Swapping residues in a minibinder against hydrogenase 2 maturation protease

The target is bacterial hydrogenase 2 maturation protease: MARIAVFGIGNVLTGDDAVGPYVVKVLEARWELPGVEVVDAGTPGLDLTAYFAGLDAAVLVDAVKARAAPGELRTYSREDLVKRSPVLAVSPHEPGLREAVMNAEFMGVCPATVRLVGVVAERTDLGCALSPSVQAAVPAAVEQVLSELRALGVAPRPRDPPAEPDLWWEKGRAG

The starting minibinder is: SEARKAFLLRRFLRRLRAQVGRDAAMIRTSRAHGDGEKARLLAISREWARRLTRTFRRRVVGQ

Here is the predicted structure of the unmutated complex.
Amino acid sequence: MARIAVFGIGNVLTGDDAVGPYVVKVLEARWELPGVEVVDAGTPGLDLTAYFAGLDAAVLVDAVKARAAPGELRTYSREDLVKRSPVLAVSPHEPGLREAVMNAEFMGVCPATVRLVGVVAERTDLGCALSPSVQAAVPAAVEQVLSELRALGVAPRPRDPPAEPDLWWEKGRAG
Amino acid sequence: SEARKAFLLRRFLRRLRAQVGRDAAMIRTSRAHGDGEKARLLAISREWARRLTRTFRRRVVGQ
Repeated sequence: MARIAVFGIGNVLTGDDAVGPYVVKVLEARWELPGVEVVDAGTPGLDLTAYFAGLDAAVLVDAVKARAAPGELRTYSREDLVKRSPVLAVSPHEPGLREAVMNAEFMGVCPATVRLVGVVAERTDLGCALSPSVQAAVPAAVEQVLSELRALGVAPRPRDPPAEPDLWWEKGRAG
Repeated sequence: SEARKAFLLRRFLRRLRAQVGRDAAMIRTSRAHGDGEKARLLAISREWARRLTRTFRRRVVGQ
């Protein structure tokens, strides 16, 4: 049985960089994903090798910098991640996903399939919530992740009733 | 190989536990200096590391 995971990547404290964790919390709350591990991965850097260990496929969700309007989606294959320039530097103080994937390849733990669902960020300031444009993109990012999972042979099912996303980093504020 | 996977997971878990400890110490220091906002941000970081530790422990136990 294929081992598949979805990783929400980003720092929940820095604006649109929280979009990855946000999307995976929505996925967990609204969808049953048979055979898929869903992880709020934070900013793994080179520890991505530990995240990837034993997986056949990984779907990553993260904020990206691209020449596009904030909130637009971009998808990247494993090959795209390795070949693309620093415009995919999604963490300002960690090695980028390119370097992390290359390290996983060197260590022999990179899944055969790696897909990035990128959301074009508007702002990543400390203490900010998701920008309106990135917040508005969350449903489309969720649907794109579901599409990637279907291509991997997963049969996602909507939860009935849906739960509320566990945005644990906001609990003291949402109270 | 299985040995390499176990090594990477154990190393990562050790780093997460160390981060939880460092965050806890820095929370105490920040509160002692009256910097409540810094303490709040560190508490979020610590909680993230605790949640991630729980996730990866399941992988080591063979979930």

All structures and outcomes here are computed predictions, with no binding measurements behind them.

Does V61L, in the binder's second helix, make a better or a worse binder? The starting design has no reliable placement on the target, so its residues have no contacts to assign. Predicted binding stays comparable. The slightly larger side chain leaves the placement unsettled, and the starting design remains the current lead.

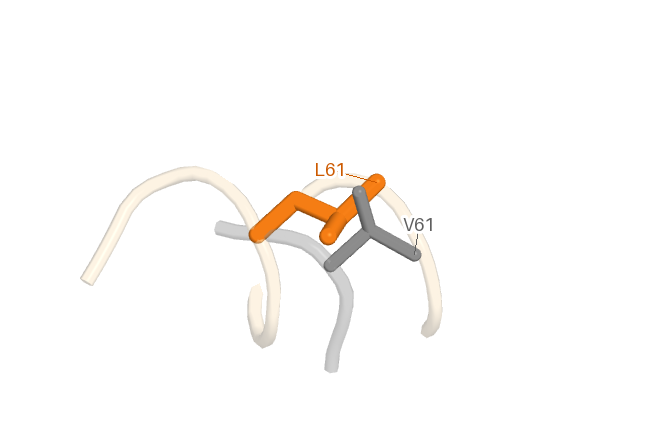
V61L, with no target residue near enough to draw; close-ups show the old side chain in gray, the new in orange and target residues in blue. Dashes in these pictures mark polar contacts in a single prediction; only those that persist from model to model count as bonds in the text.

Does E47K, a charge reversal in the second helix, help or harm binding? It is predicted to harm it. The binder still has no dependable position, so contacts cannot explain the decline.

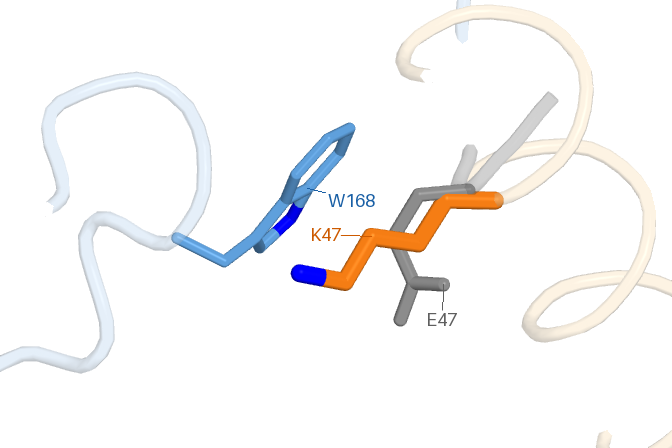
E47K, with target W168.

Is binding increased, decreased or unchanged by R59H, which puts a shorter, mostly neutral side chain in the second helix? It is about unchanged in the prediction. Neither version docks convincingly, and the arginine stays.

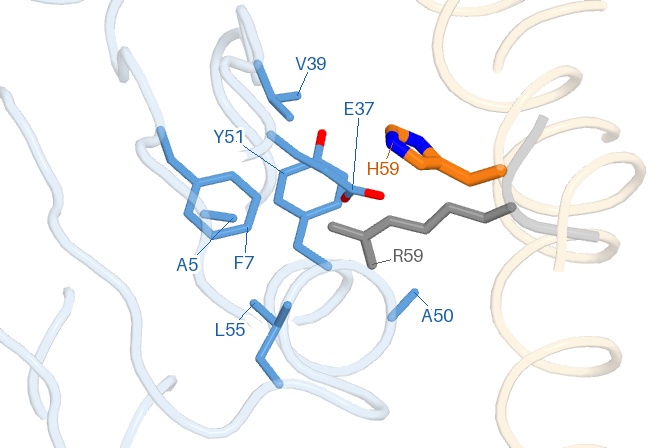
R59H, with target residues including E37, A50 and Y51.

Would F12N/R51F, removing an aromatic ring from the first helix and adding one to the second, give a better or a worse binder? A worse one is predicted. Its placement is uncertain, and the effects of the two swaps cannot be separated.

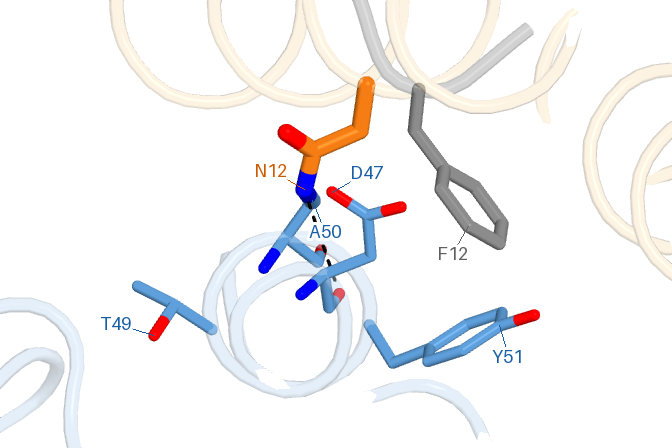
F12N, with target D47, T49, A50 and Y51.

Does the conservative pair R51K/L52I in the second helix help or harm? It harms predicted binding, despite preserving charge and hydrophobic character. There is no trustworthy interface to show why.

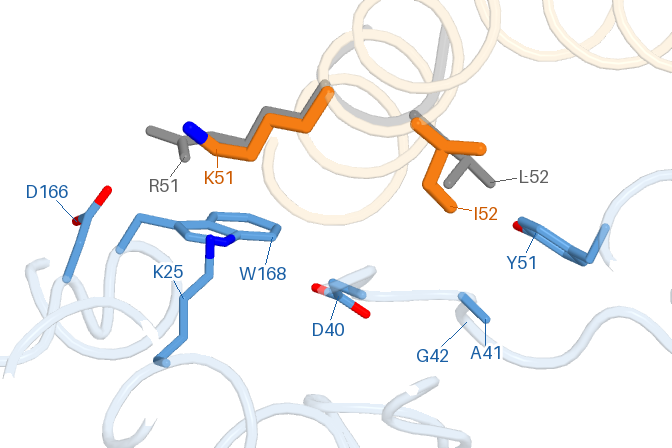
R51K/L52I, with target residues including G42, Y51, D166 and W168.

How would you classify E47F/W48L, which replaces an acid with a ring and shrinks the neighboring tryptophan? Computed binding decreases. This variant also finds no clear place on the target, leaving the cause open.

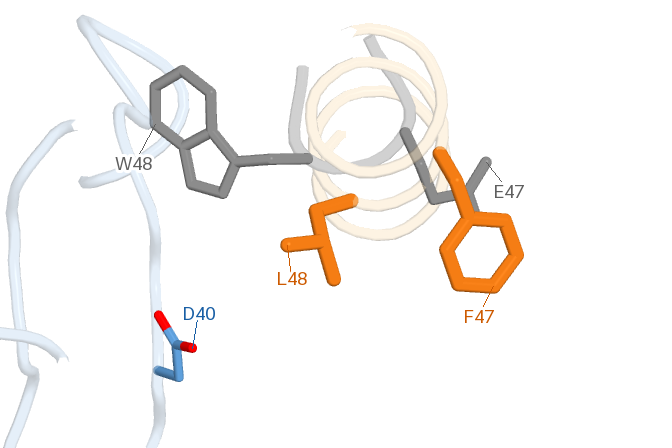
E47F/W48L, with target D40 and the old binder laid onto the new pose.

Is the binder better or worse with R51E, a switch from positive to negative in the second helix? It is expected to be worse. No reliable contacts account for this, and the starting design is still the current lead.

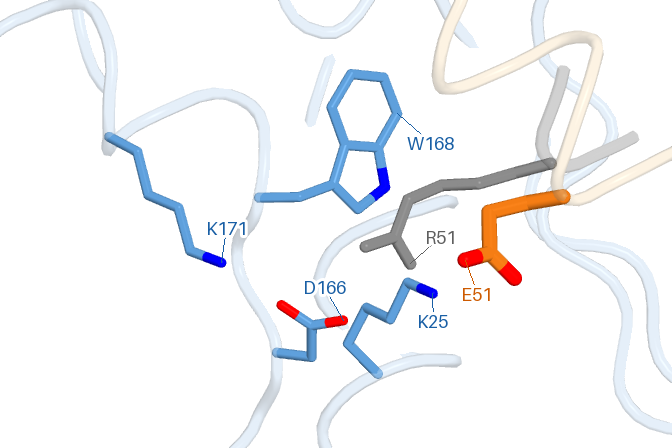
R51E, with target K25, D166, W168 and K171.

Put plainly, does W48R, trading a bulky ring in the second helix for a flexible positive side chain, help or harm? It helps predicted binding greatly, and this design becomes the current lead. The binder now takes a defined position. Its R48 forms a salt bridge with target D40, hydrogen bonds to that residue's backbone, and rests against target G42 and W168. Arginine probably anchors the helix by supplying the charge and hydrogen bond donors that suit this patch.

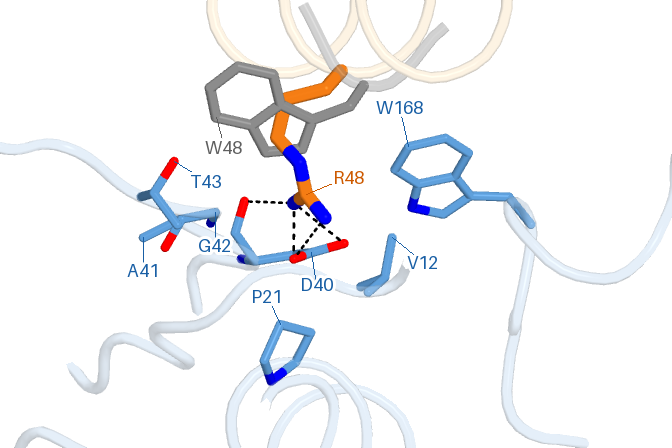
W48R, with target residues including D40, G42, T43 and W168.

Does L8G/R59K raise binding, lower it or leave it unchanged? In the current lead, L8 of the first helix touches target T49 and V109. Binder R59 forms a salt bridge with target E37 and hydrogen bonds to the target backbone at A50, Y51 and A53, though it lies near the target's positive R3. Predicted binding falls sharply, and the defined placement is lost. Glycine may weaken the helix, and lysine may miss arginine's hydrogen bonds, but this round cannot divide the blame.

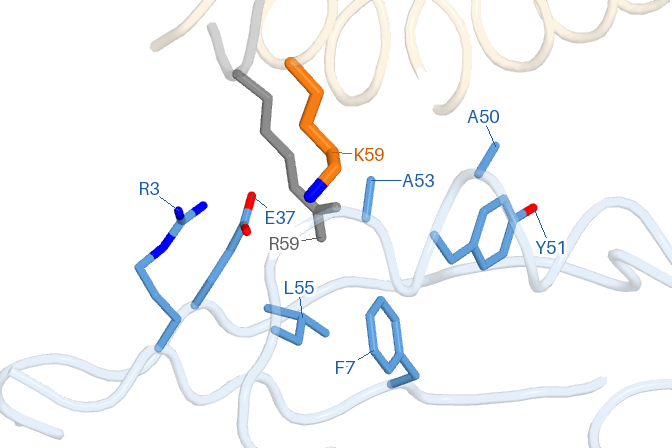
R59K, with target residues including R3, E37, A50, Y51 and A53.

Does I44V make a better or a worse binder? Binder I44, in the second helix, sits against target L13 and W168. Modelled binding stays comparable, so the swap is not kept. Valine reaches the same residues, suggesting that isoleucine's extra carbon adds little.

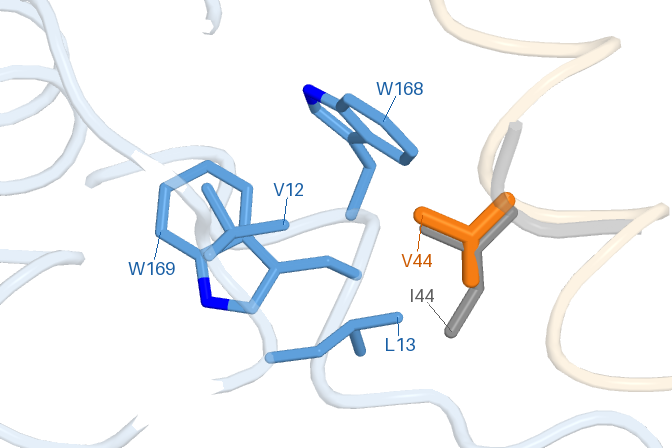
I44V, with target V12, L13, W168 and W169.

Does L8Y help or harm, given that the leucine meets target T49 and V109? It harms binding in the prediction. Tyrosine keeps target V109 but touches M107 in place of T49. The larger, more polar ring may fit this spot less well.

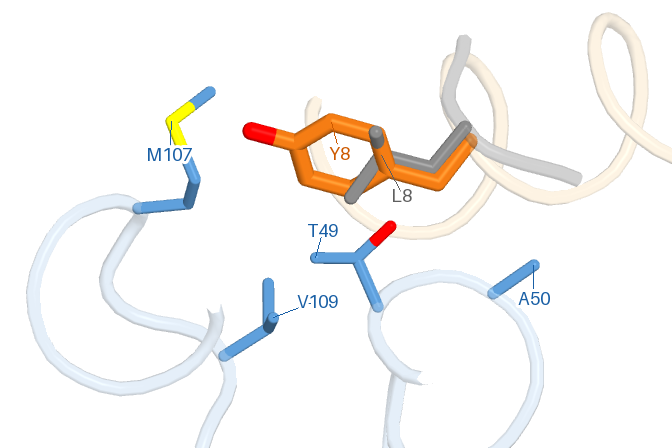
L8Y, with target T49, A50, M107 and V109.

What does A18G/T55S do to binding? Binder A18, in the first helix, has no lasting contact with the target, while T55, in the second, leans on target V39. Predicted binding decreases. Serine loses that contact and only grazes target E37, and glycine makes no steady contact. The missing threonine methyl, a looser first helix, or both could be responsible.

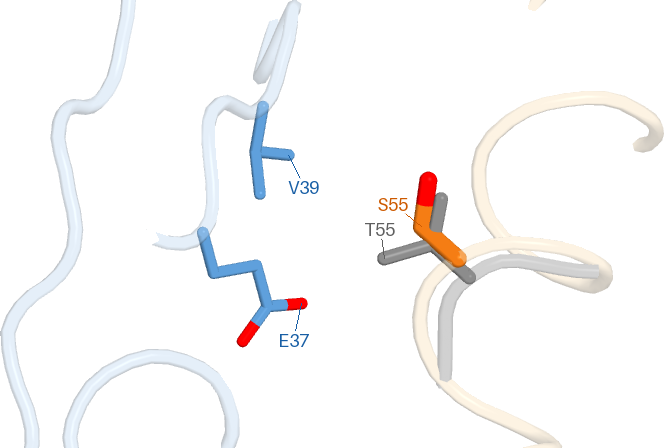
T55S, with target E37 and V39.

Would I44W, enlarging the side chain that meets target L13 and W168, give a better or a worse binder? A much worse one is predicted. Tryptophan keeps both partners and adds target W169, but binder L41 loses its contact with target L13. The ring probably crowds this hydrophobic patch, disturbing its neighbor's fit.

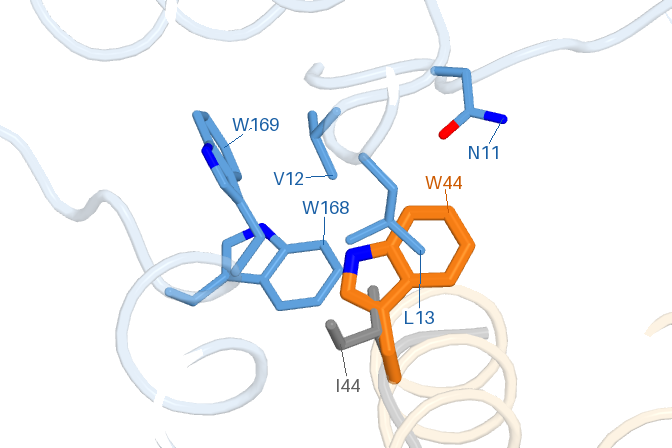
I44W, with target residues including L13, W168 and W169.

Does R59F help or harm, where the arginine pairs with target E37 and bonds to the target backbone? It severely harms computed binding. Phenylalanine still touches E37 but makes none of those polar bonds. Binder R58 takes up a salt bridge with E37, while binder L52 loses target Y51. The substitute salt bridge apparently cannot make up for what is lost.

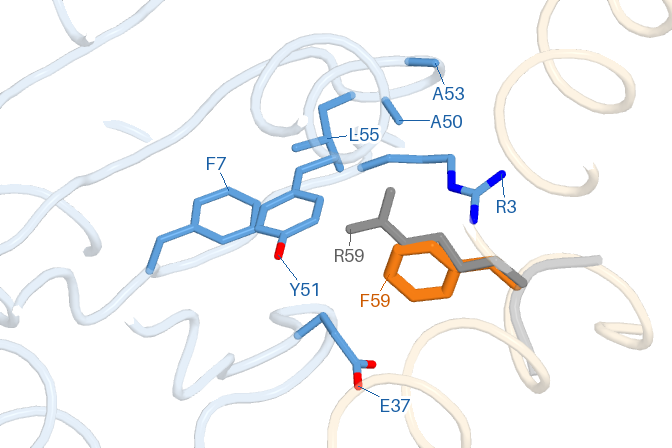
R59F, with target residues including E37, A50, Y51 and A53.

Is binding increased, decreased or unchanged when R59L puts an aliphatic side chain in place of that same bonding arginine? It is greatly decreased in the prediction, and the binder no longer settles in a clear position. Together with R59F, this suggests that arginine's polar bonds hold this end of the helix to the target. R59H may have been tolerated because the starting design had no settled interface to lose.

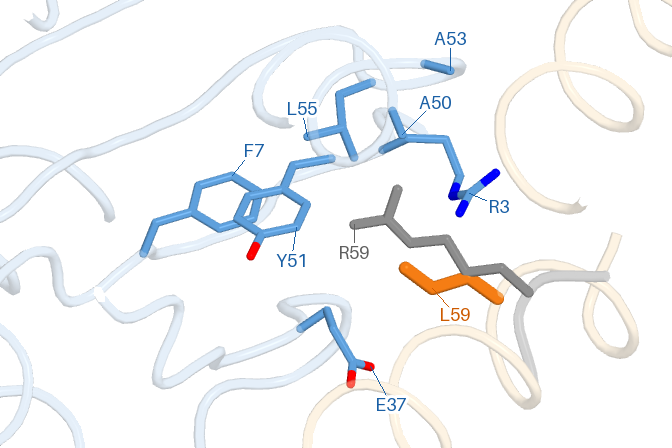
R59L, with target residues including E37, A50, Y51 and A53.

Does R31S/I44V turn the current lead into a better or a worse binder? Binder R31 lies in the loop between the helices without a steady target partner, and I44 touches target L13 and W168. The predicted binder is far better and becomes the current lead, with W48R retained.

S31 has no steady partner either, but the binder shifts, and V44 now meets target C128 and W169 as well as L13 and W168. Binder R11 gains a salt bridge with target D47, Q19 a hydrogen bond to target T43, and R22 a contact with target H93. Binder K5, L8 and F12 let go of target A53, V109 and A50, respectively. Since I44V alone changed little, R31S seems to be needed, either by itself or together with valine. It may act through the loop's shape or charge, though no direct contact shows how.

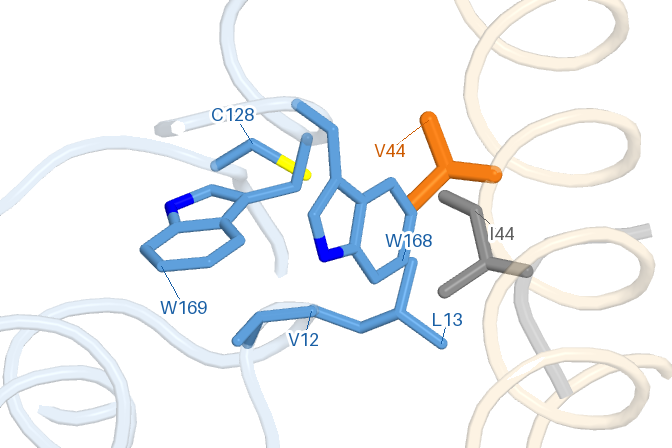
I44V, with target V12, L13, C128, W168 and W169.

Does D23P help or harm? Binder D23, in the first helix, hydrogen bonds to target N11 and touches L13. The swap does great harm to predicted binding and is dropped. Proline keeps L13 but loses the hydrogen bond, and the binder moves. Its F12, M26 and R48 lose contact with target D47, T14 and N11, respectively, although its R14 gains a salt bridge with D47. Proline lacks the backbone hydrogen a helix relies on, so a distorted helix may explain these scattered losses.

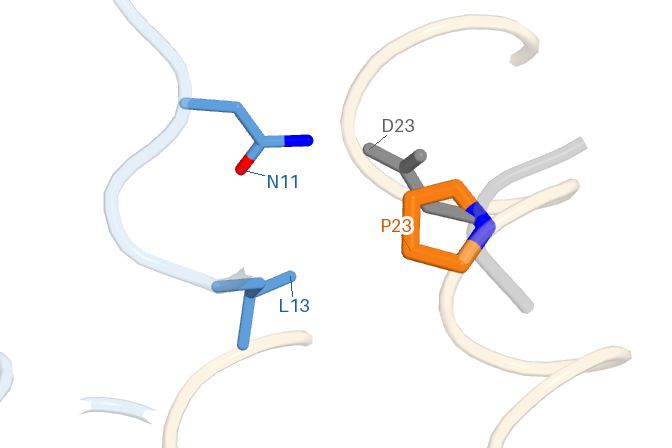
D23P, with target N11 and L13.

Which design comes out best overall? It is R31S/I44V/W48R, which has a confidently modelled interface and is predicted to bind far better than the start: SEARKAFLLRRFLRRLRAQVGRDAAMIRTSSAHGDGEKARLLAVSRERARRLTRTFRRRVVGQ

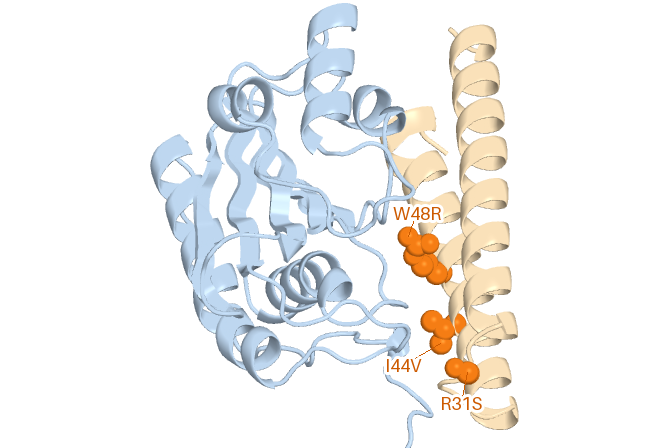
The whole final complex, with the target in pale blue, the binder in pale orange and the side chains that differ from the start as orange spheres.

What does this target want from a binder? The predictions favor arginine at binder positions 48 and 59. R48 first pairs with target D40, but in the best design it hydrogen bonds to target T43 and lies against N11 and W168, so its reach and hydrogen bonding may matter as much as its charge. R59 keeps its salt bridge with target E37 and touches Y51. At position 44 they favor a modest branched hydrophobic side chain against target L13 and W168, with the best result coming from valine combined with serine at loop position 31.

The rest of the modelled interface is less directly tested. Binder R11 and R15 pair with target D47, R22 with target E94, and R51 with target D166, while binder Q19 and D23 supply hydrogen bonds. Hydrophobic binder residues M26, I27 and L41 cover the target patch formed by L13, T14 and L126, and binder F56 and V60 cover target A50 and Y51.

The predictions argue against bulky rings at binder positions 8 and 44, hydrophobic replacements for R59, and proline at position 23. Glycine in the first helix also looks risky, though it appears only alongside other swaps.